# A nanobody against a phage tail protein

Target, a phage tail protein: MDKLIIQLSSPIQFGREEISELDIRRPTGRDLMGLEIKFSPDSLILDAKTLFALVGKLTNIPPNVLAQMDSADAFVLSAEMQGFLLSGRQTGQTTPQ

Starting nanobody (both chains numbered sequentially): QVQLVETGGGLVQPGGSLRLSCTASGFTDKISALTWYRQAPGKQRELVAVIVIRYDISNYTDSVRGRFTISRDNTKNMVYLQMNSLKPEDTAVYYCNVYPPRSWGQGTQVTVSS

Structure prediction before any mutation:
Amino acid sequence: MDKLIIQLSSPIQFGREEISELDIRRPTGRDLMGLEIKFSPDSLILDAKTLFALVGKLTNIPPNVLAQMDSADAFVLSAEMQGFLLSGRQTGQTTPQ
Amino acid sequence: QVQLVETGGGLVQPGGSLRLSCTASGFTDKISALTWYRQAPGKQRELVAVIVIRYDISNYTDSVRGRFTISRDNTKNMVYLQMNSLKPEDTAVYYCNVYPPRSWGQGTQVTVSS
Repeated sequence: MDKLIIQLSSPIQFGREEISELDIRRPTGRDLMGLEIKFSPDSLILDAKTLFALVGKLTNIPPNVLAQMDSADAFVLSAEMQGFLLSGRQTGQTTPQ
Repeated sequence: QVQLVETGGGLVQPGGSLRLSCTASGFTDKISALTWYRQAPGKQRELVAVIVIRYDISNYTDSVRGRFTISRDNTKNMVYLQMNSLKPEDTAVYYCNVYPPRSWGQGTQVTVSS
């Protein structure tokens, strides 16, 4: 089963529930439609708007709820999503130059 | 219970290089990411680099991207920070940690004098 589990350092509030863990399913091409996801030779760059929109689709948590997360959590989440999206781009293969 | 020991700091001229090392002792299984933070006097501690263990993917704040490289020993929970082209604004105490952090070590002082 291929999914990404992220532990938040600071919980976020979604209604009456406190969320400290994100359970992120693997995206399909449909999940990426309408998002500006830019790939460069050395990195994948997700601005915060795109990051929360994508993670919102993959967790069913509204982006405005995800936007409550601490900035360090968002920073780490961005790196985790990069690896998750680029899983076939391991070292030695993916980014010449 | 996890103890973190940072080493390798020092005084260096602008444009110089340092390599920081970090060892963790204690119970460290199920660690998803290893990090470096820094804290300059009077400022909040900030996350500057992360390496995601599962994917071996790194990320950096913009101010250090292209100058700093985080790496790890694939067989241990050890992490390194290679710092090149150092600038006075890099002056800070540097800390390594797991993510999410549980506790903080003493850090290692990096001073870049102009």

All structures and binding effects here are model predictions, and experiments might show something different.

## CDR2 and the target helix

The first candidate changed Y to H at position 55 of the binder, and predicted affinity fell. In the starting design, this CDR2 tyrosine rested on G83 and F84 of a target helix. Histidine may have covered that surface less well, but the candidate had no reliable pose to inspect.

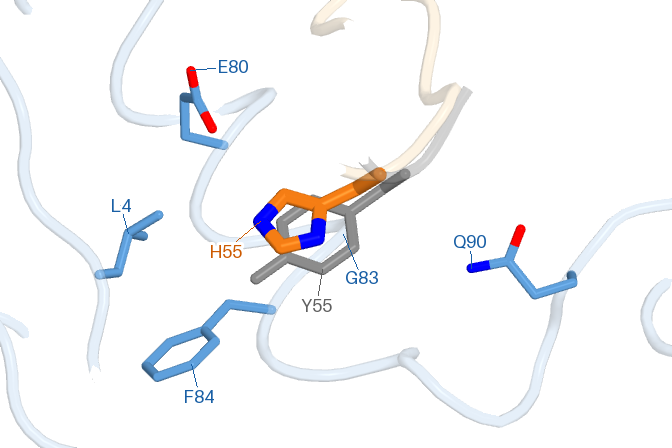
Y to H at position 55, overlaid on the earlier pose near target G83 and F84, with the old side chain gray, the new one orange and target residues blue. In every panel, a dashed line is a polar contact in that particular model; the discussion ignores those that don't recur across predictions.

Changing V to I at position 52 together with P to E at position 100 also lowered predicted affinity. Binder V52 had sat against target A79 and E80, and P100, in CDR3, against target Q7 and S9. The new complex was uncertain, and the effects of added bulk and added charge could not be separated.

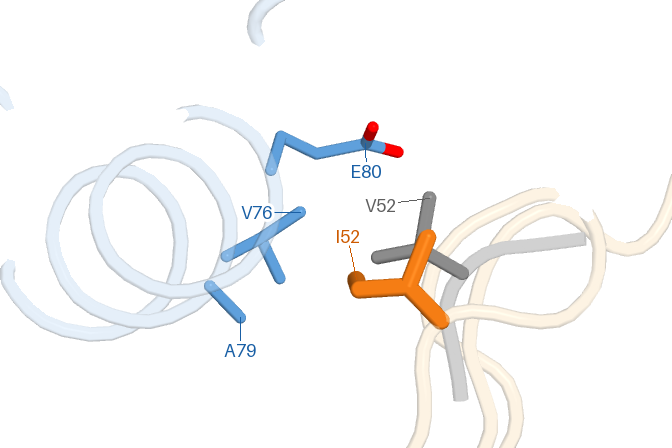
V to I at position 52, with target V76, A79 and E80.

The next candidate combined Y to V at position 55 with I to E at position 57. Predicted affinity dropped, and no dependable binding mode emerged. The pair removed the ring over target G83 and F84 and put a charge where binder I57 had touched target Q82.

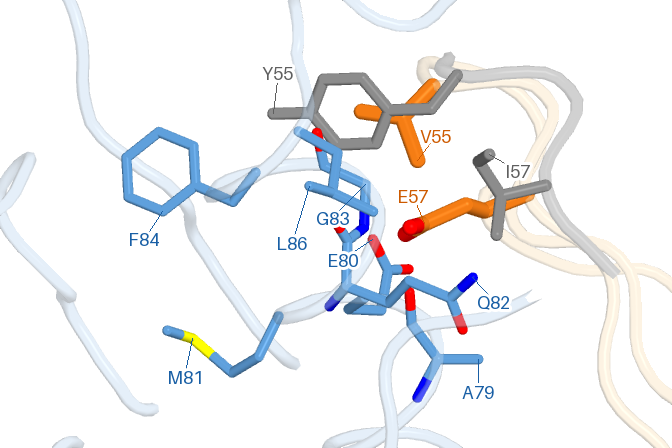
Y to V at position 55 and I to E at position 57, overlaid on the earlier pose near target Q82, G83 and F84.

With Y to S at position 55 and I to Y at position 57, predicted affinity again declined. The pose was unresolved, but a ring at the position facing target Q82 apparently could not replace the one over G83 and F84.

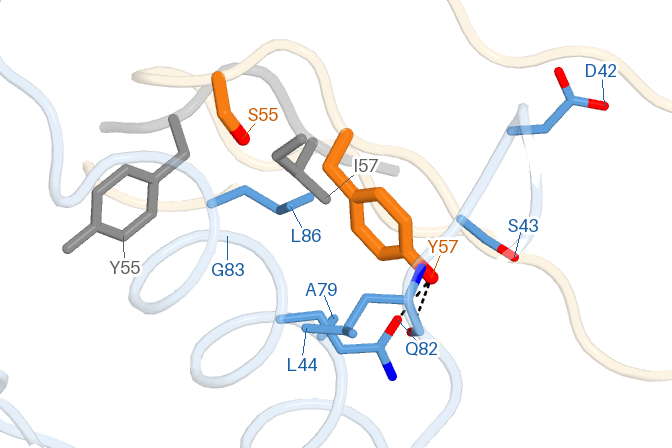
Y to S at position 55 and I to Y at position 57, with target A79, Q82 and G83.

On its own, Y to V at position 55 reduced predicted affinity and left the placement doubtful. Valine is hydrophobic but short, so greasiness alone seemed insufficient. Glycine has no side chain, and target G83 probably left a shallow hollow better filled by a broad ring.

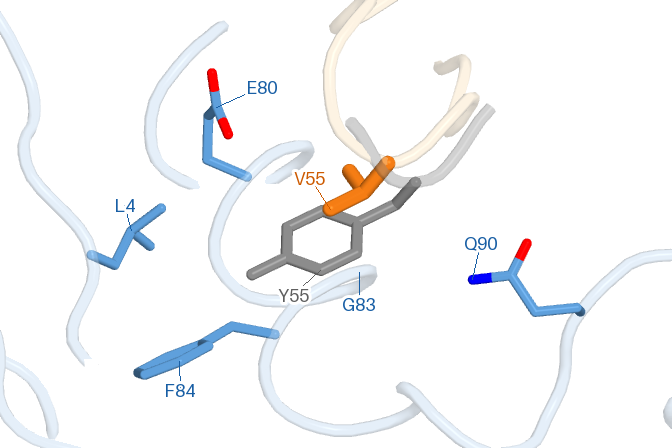
Y to V at position 55, overlaid on the earlier pose near target G83 and F84.

## Aromatic residues in CDR3 and CDR2

Substituting Y to G at position 99 made predicted affinity fall. This CDR3 tyrosine had lain against target A72, D73 and V76, hydrogen bonding to the D73 side chain and the backbone of A72 and D73. Glycine offered no side chain and may have loosened the loop, though no trustworthy pose was available. The starting design remained the incumbent, the best so far.

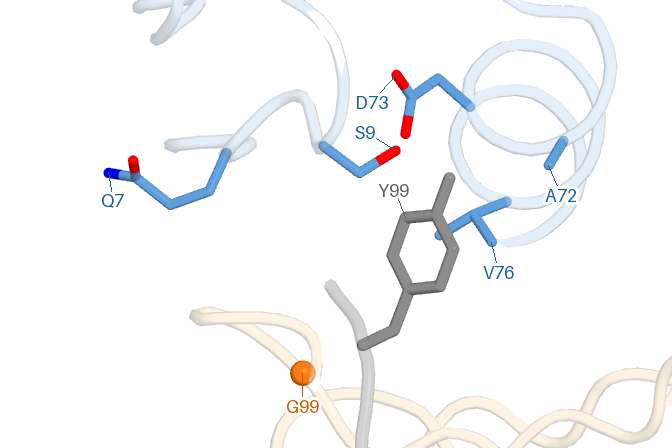
Y to G at position 99, with target A72, D73 and V76.

Substituting Y to W at position 55 raised predicted affinity sharply. Tryptophan kept the contacts with target G83 and F84, extended them to E80 and S87, and hydrogen bonded to the side chain and backbone of E80. Its large ring and NH donor plausibly suited a nonpolar patch bordered by an acid. Binder R54 also gained packing against target L4 and a salt bridge to E80. This candidate became the incumbent.

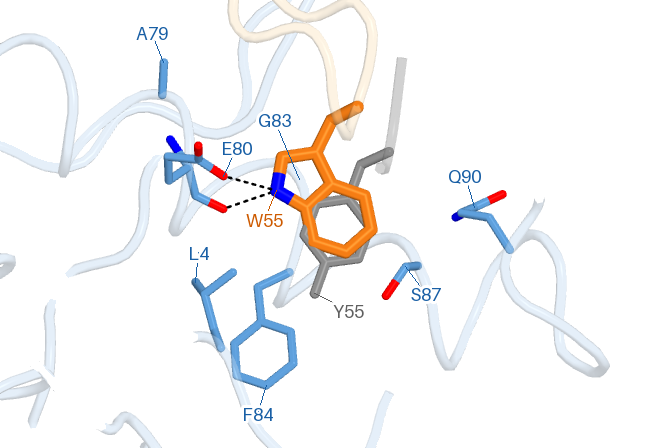
Y to W at position 55, with target E80, G83, F84 and S87.

## CDR1 and the surface around target D73

For S to K at position 32, in CDR1, predicted affinity went down. Like serine, lysine only grazed target E80, so the opposite charges formed no salt bridge. Binder Y99 lost a hydrogen bond it made to target S9 in the incumbent, for no evident local reason.

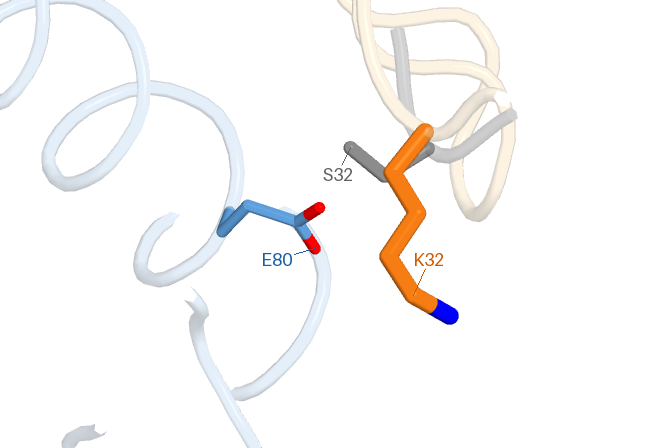
S to K at position 32, with target E80.

A fall in predicted affinity followed Y to D at position 99. Aspartate kept the bond to target S9 but gave up the packing on A72, D73 and V76, and binder P100 lost contact with S9. An acid now stood close to target D73, where repulsion probably replaced hydrogen bonding.

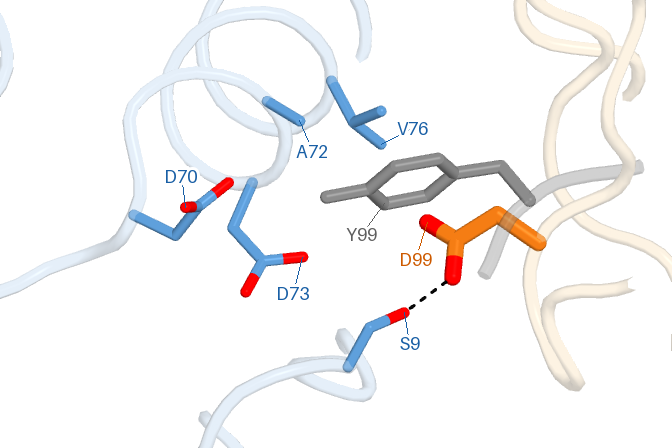
Y to D at position 99, with target S9, D73 and V76.

Pairing V to T at position 50 with Y to H at position 99 lowered predicted affinity. Threonine still touched target F75, while histidine kept the ring packing and the bond to the D73 side chain, but not those to S9 or the D73 backbone. Binder A33 reached target V76, and binder N59 lost its bond to the F75 backbone. A hydroxyl against a phenyl ring may have been costly, though neither substitution was isolated.

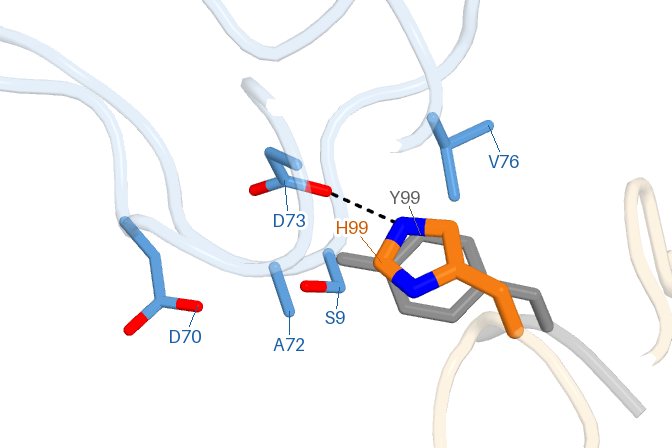
Y to H at position 99, with target A72, D73 and V76.

Predicted affinity held roughly level with N to D at position 59 and Y to E at position 99. Binder D59 stayed against target F75 without the backbone bond, and E99 bonded to target S9 but sat near the like charge of D73. Binder A33, Y37 and P100 gained contacts with target V76, A72 and Q7, respectively, perhaps offsetting losses at Q82, F75 and S9. An acid at position 99 was thus tolerable in this pairing, but the incumbent stayed.

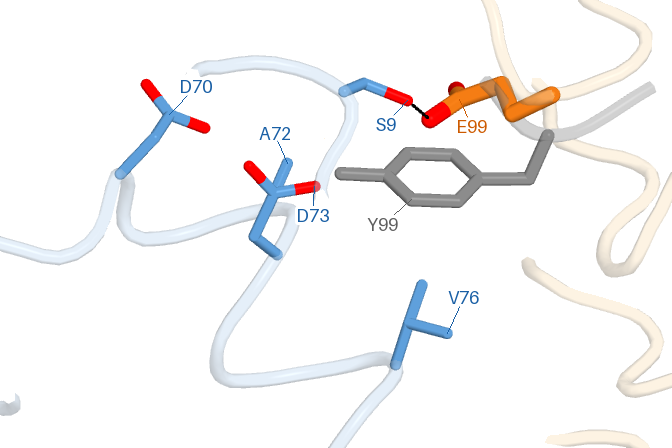
Y to E at position 99, with target S9 and D73.

## The CDR2 face from target F75 to F84

Changing V to K at position 52 caused a steep fall in predicted affinity, with no credible pose. Valine had fitted against target A79 and E80. Despite the nearby acid, the site probably lacked room for a long, charged side chain.

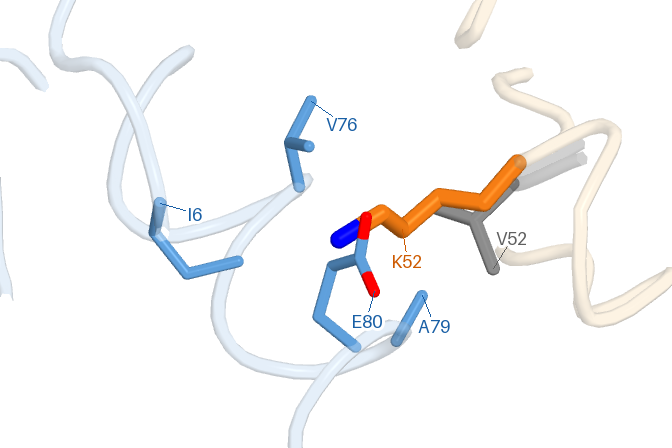
V to K at position 52, overlaid on the earlier pose near target V76, A79 and E80.

The combination of V to A at position 50 and Y to S at position 99 left predicted affinity about the same. Alanine still met target F75, and binder A33 picked up V76, but serine merely brushed target S9 and V76. The contacts did not explain why losing the ring cost so little, and the candidate was not carried forward.

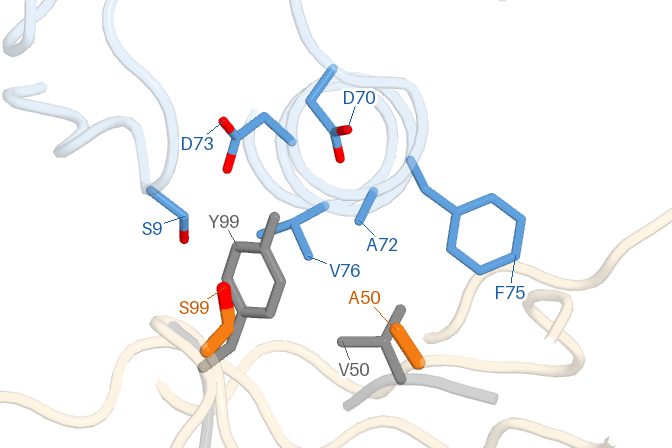
V to A at position 50 and Y to S at position 99, with target D73, F75 and V76.

When V to M at position 52 accompanied W to Y at position 55, predicted affinity fell greatly and the pose became unreliable. The reversion removed the tryptophan that had spanned target E80 to S87. Methionine may also have crowded target A79, but its share was unknown.

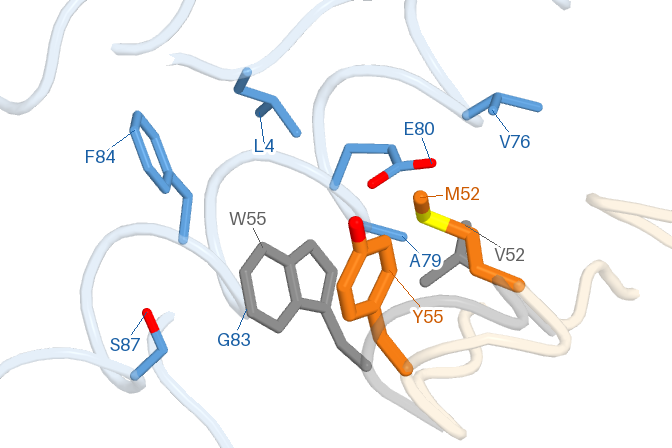
V to M at position 52 and W to Y at position 55, overlaid on the earlier pose near target A79, E80 and F84.

Another candidate joined I to Y at position 57 with P to E at position 100, and predicted affinity plunged. Tyrosine kept the packing on target A79 and Q82, reached L86 and hydrogen bonded to Q82. Glutamate, however, scarcely met the target loop at S9, where proline had rested. Binder L47 lost target A72, T61 lost F75, and Y99 lost its bond to S9. Local gains evidently did not ensure a better interface.

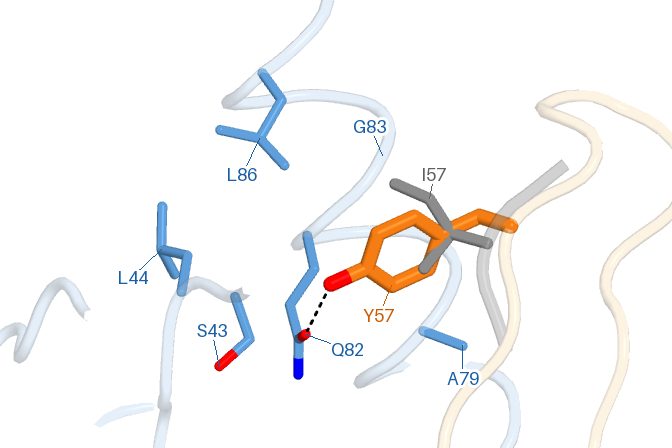
I to Y at position 57, with target A79, Q82 and L86.

Predicted affinity rose with I to T at position 57 and N to D at position 59. Threonine bonded to the backbone of target A79 and lay against Q82 and G83. Aspartate stayed on target F75, trading the backbone bond there for one to S78. The backbone of binder S58 gained a bond to target Q82, and Y99 packed against S9, although T61 left F75. Short polar side chains seemed to suit this edge of the helix, and both substitutions entered the new incumbent.

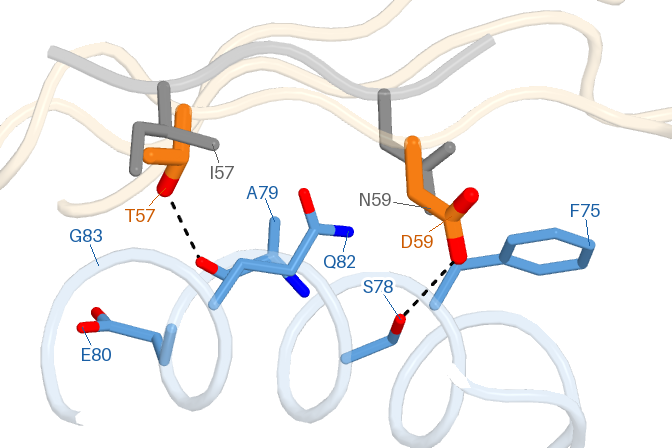
I to T at position 57 and N to D at position 59, with target S78, A79 and Q82.

## Near the target's N-terminal strand

The substitutions Y to H at position 99 and P to G at position 101 together increased predicted affinity. Histidine retained the packing on target A72, D73 and V76 and the bond to the D73 side chain, while giving up S9 and the D73 backbone bond. Neither residue at position 101 touched the target steadily. Binder V50 and V52 gained target V76, and R54 bonded to the I5 backbone, while L47 lost A72 and P100 lost S9.

Since H99 had also appeared in a candidate that fared worse, context seemed to matter, and glycine may have let the loop settle differently. The pair was carried forward.

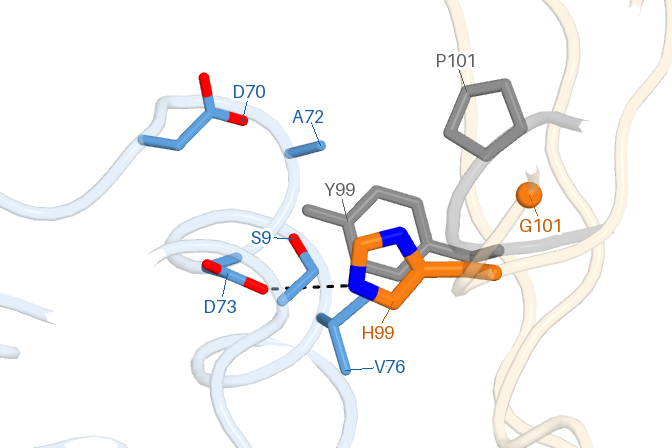
Y to H at position 99 and P to G at position 101, with target S9, D73 and V76.

Combining R to E at position 54 with T to N at position 57 produced a large fall in predicted affinity. Arginine had linked target L4, I5 and E80, whereas glutamate made no lasting contact. Asparagine kept the bond to the target A79 backbone but lost Q82 and G83. The pose shifted, taking binder W55 off E80 and V52 off V76, and new contacts from binder S32 to E80 and from CDR3 to Q7 did not compensate. Charge reversal beside E80 was a likely cause, though it was not tested alone.

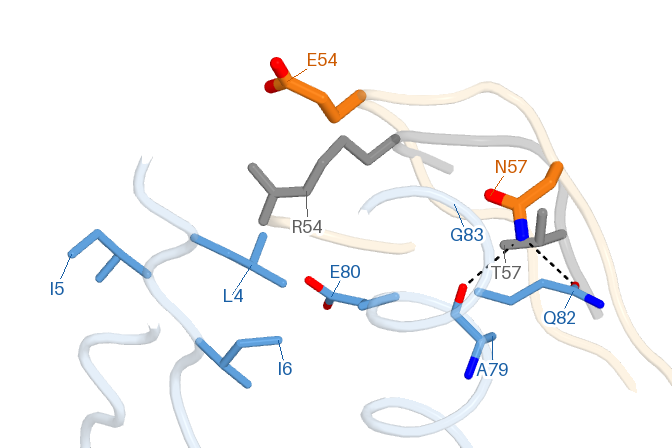
R to E at position 54 and T to N at position 57, with target L4, I5, E80 and Q82.

## What the target favors

The best design carried W55, T57, D59, H99 and G101. It had a confidently modelled interface and far higher predicted affinity than the start.

Final nanobody: QVQLVETGGGLVQPGGSLRLSCTASGFTDKISALTWYRQAPGKQRELVAVIVIRWDTSDYTDSVRGRFTISRDNTKNMVYLQMNSLKPEDTAVYYCNVHPGRSWGQGTQVTVSS

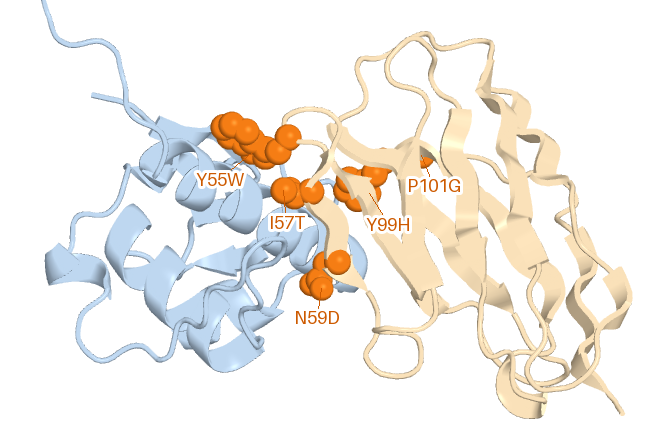
The final complex, with the target pale blue, the binder pale orange and side chains that differ from the start as orange spheres.

The predictions favored a binder whose CDR2 covered the target helix from F75 to S87. The clearest preference was for a large aromatic donor, W55, over target G83 and F84, with positively charged R54 alongside it engaging E80. Binder L47, V50 and V52 supplied nonpolar packing on target F75, V76 and A79, while the short polar pair T57 and D59 bonded to A79 and S78. Position 99 was more permissive, with the best design placing a hydrogen-bonding ring against target D73, together with G101.

The predictions argued against smaller residues at position 55, lysine at position 32 or 52, and glycine or aspartate at position 99. Other bulky residues at position 52, tyrosine at 57 and glutamate at 54 or 100 also looked best avoided, although that evidence came only from paired substitutions.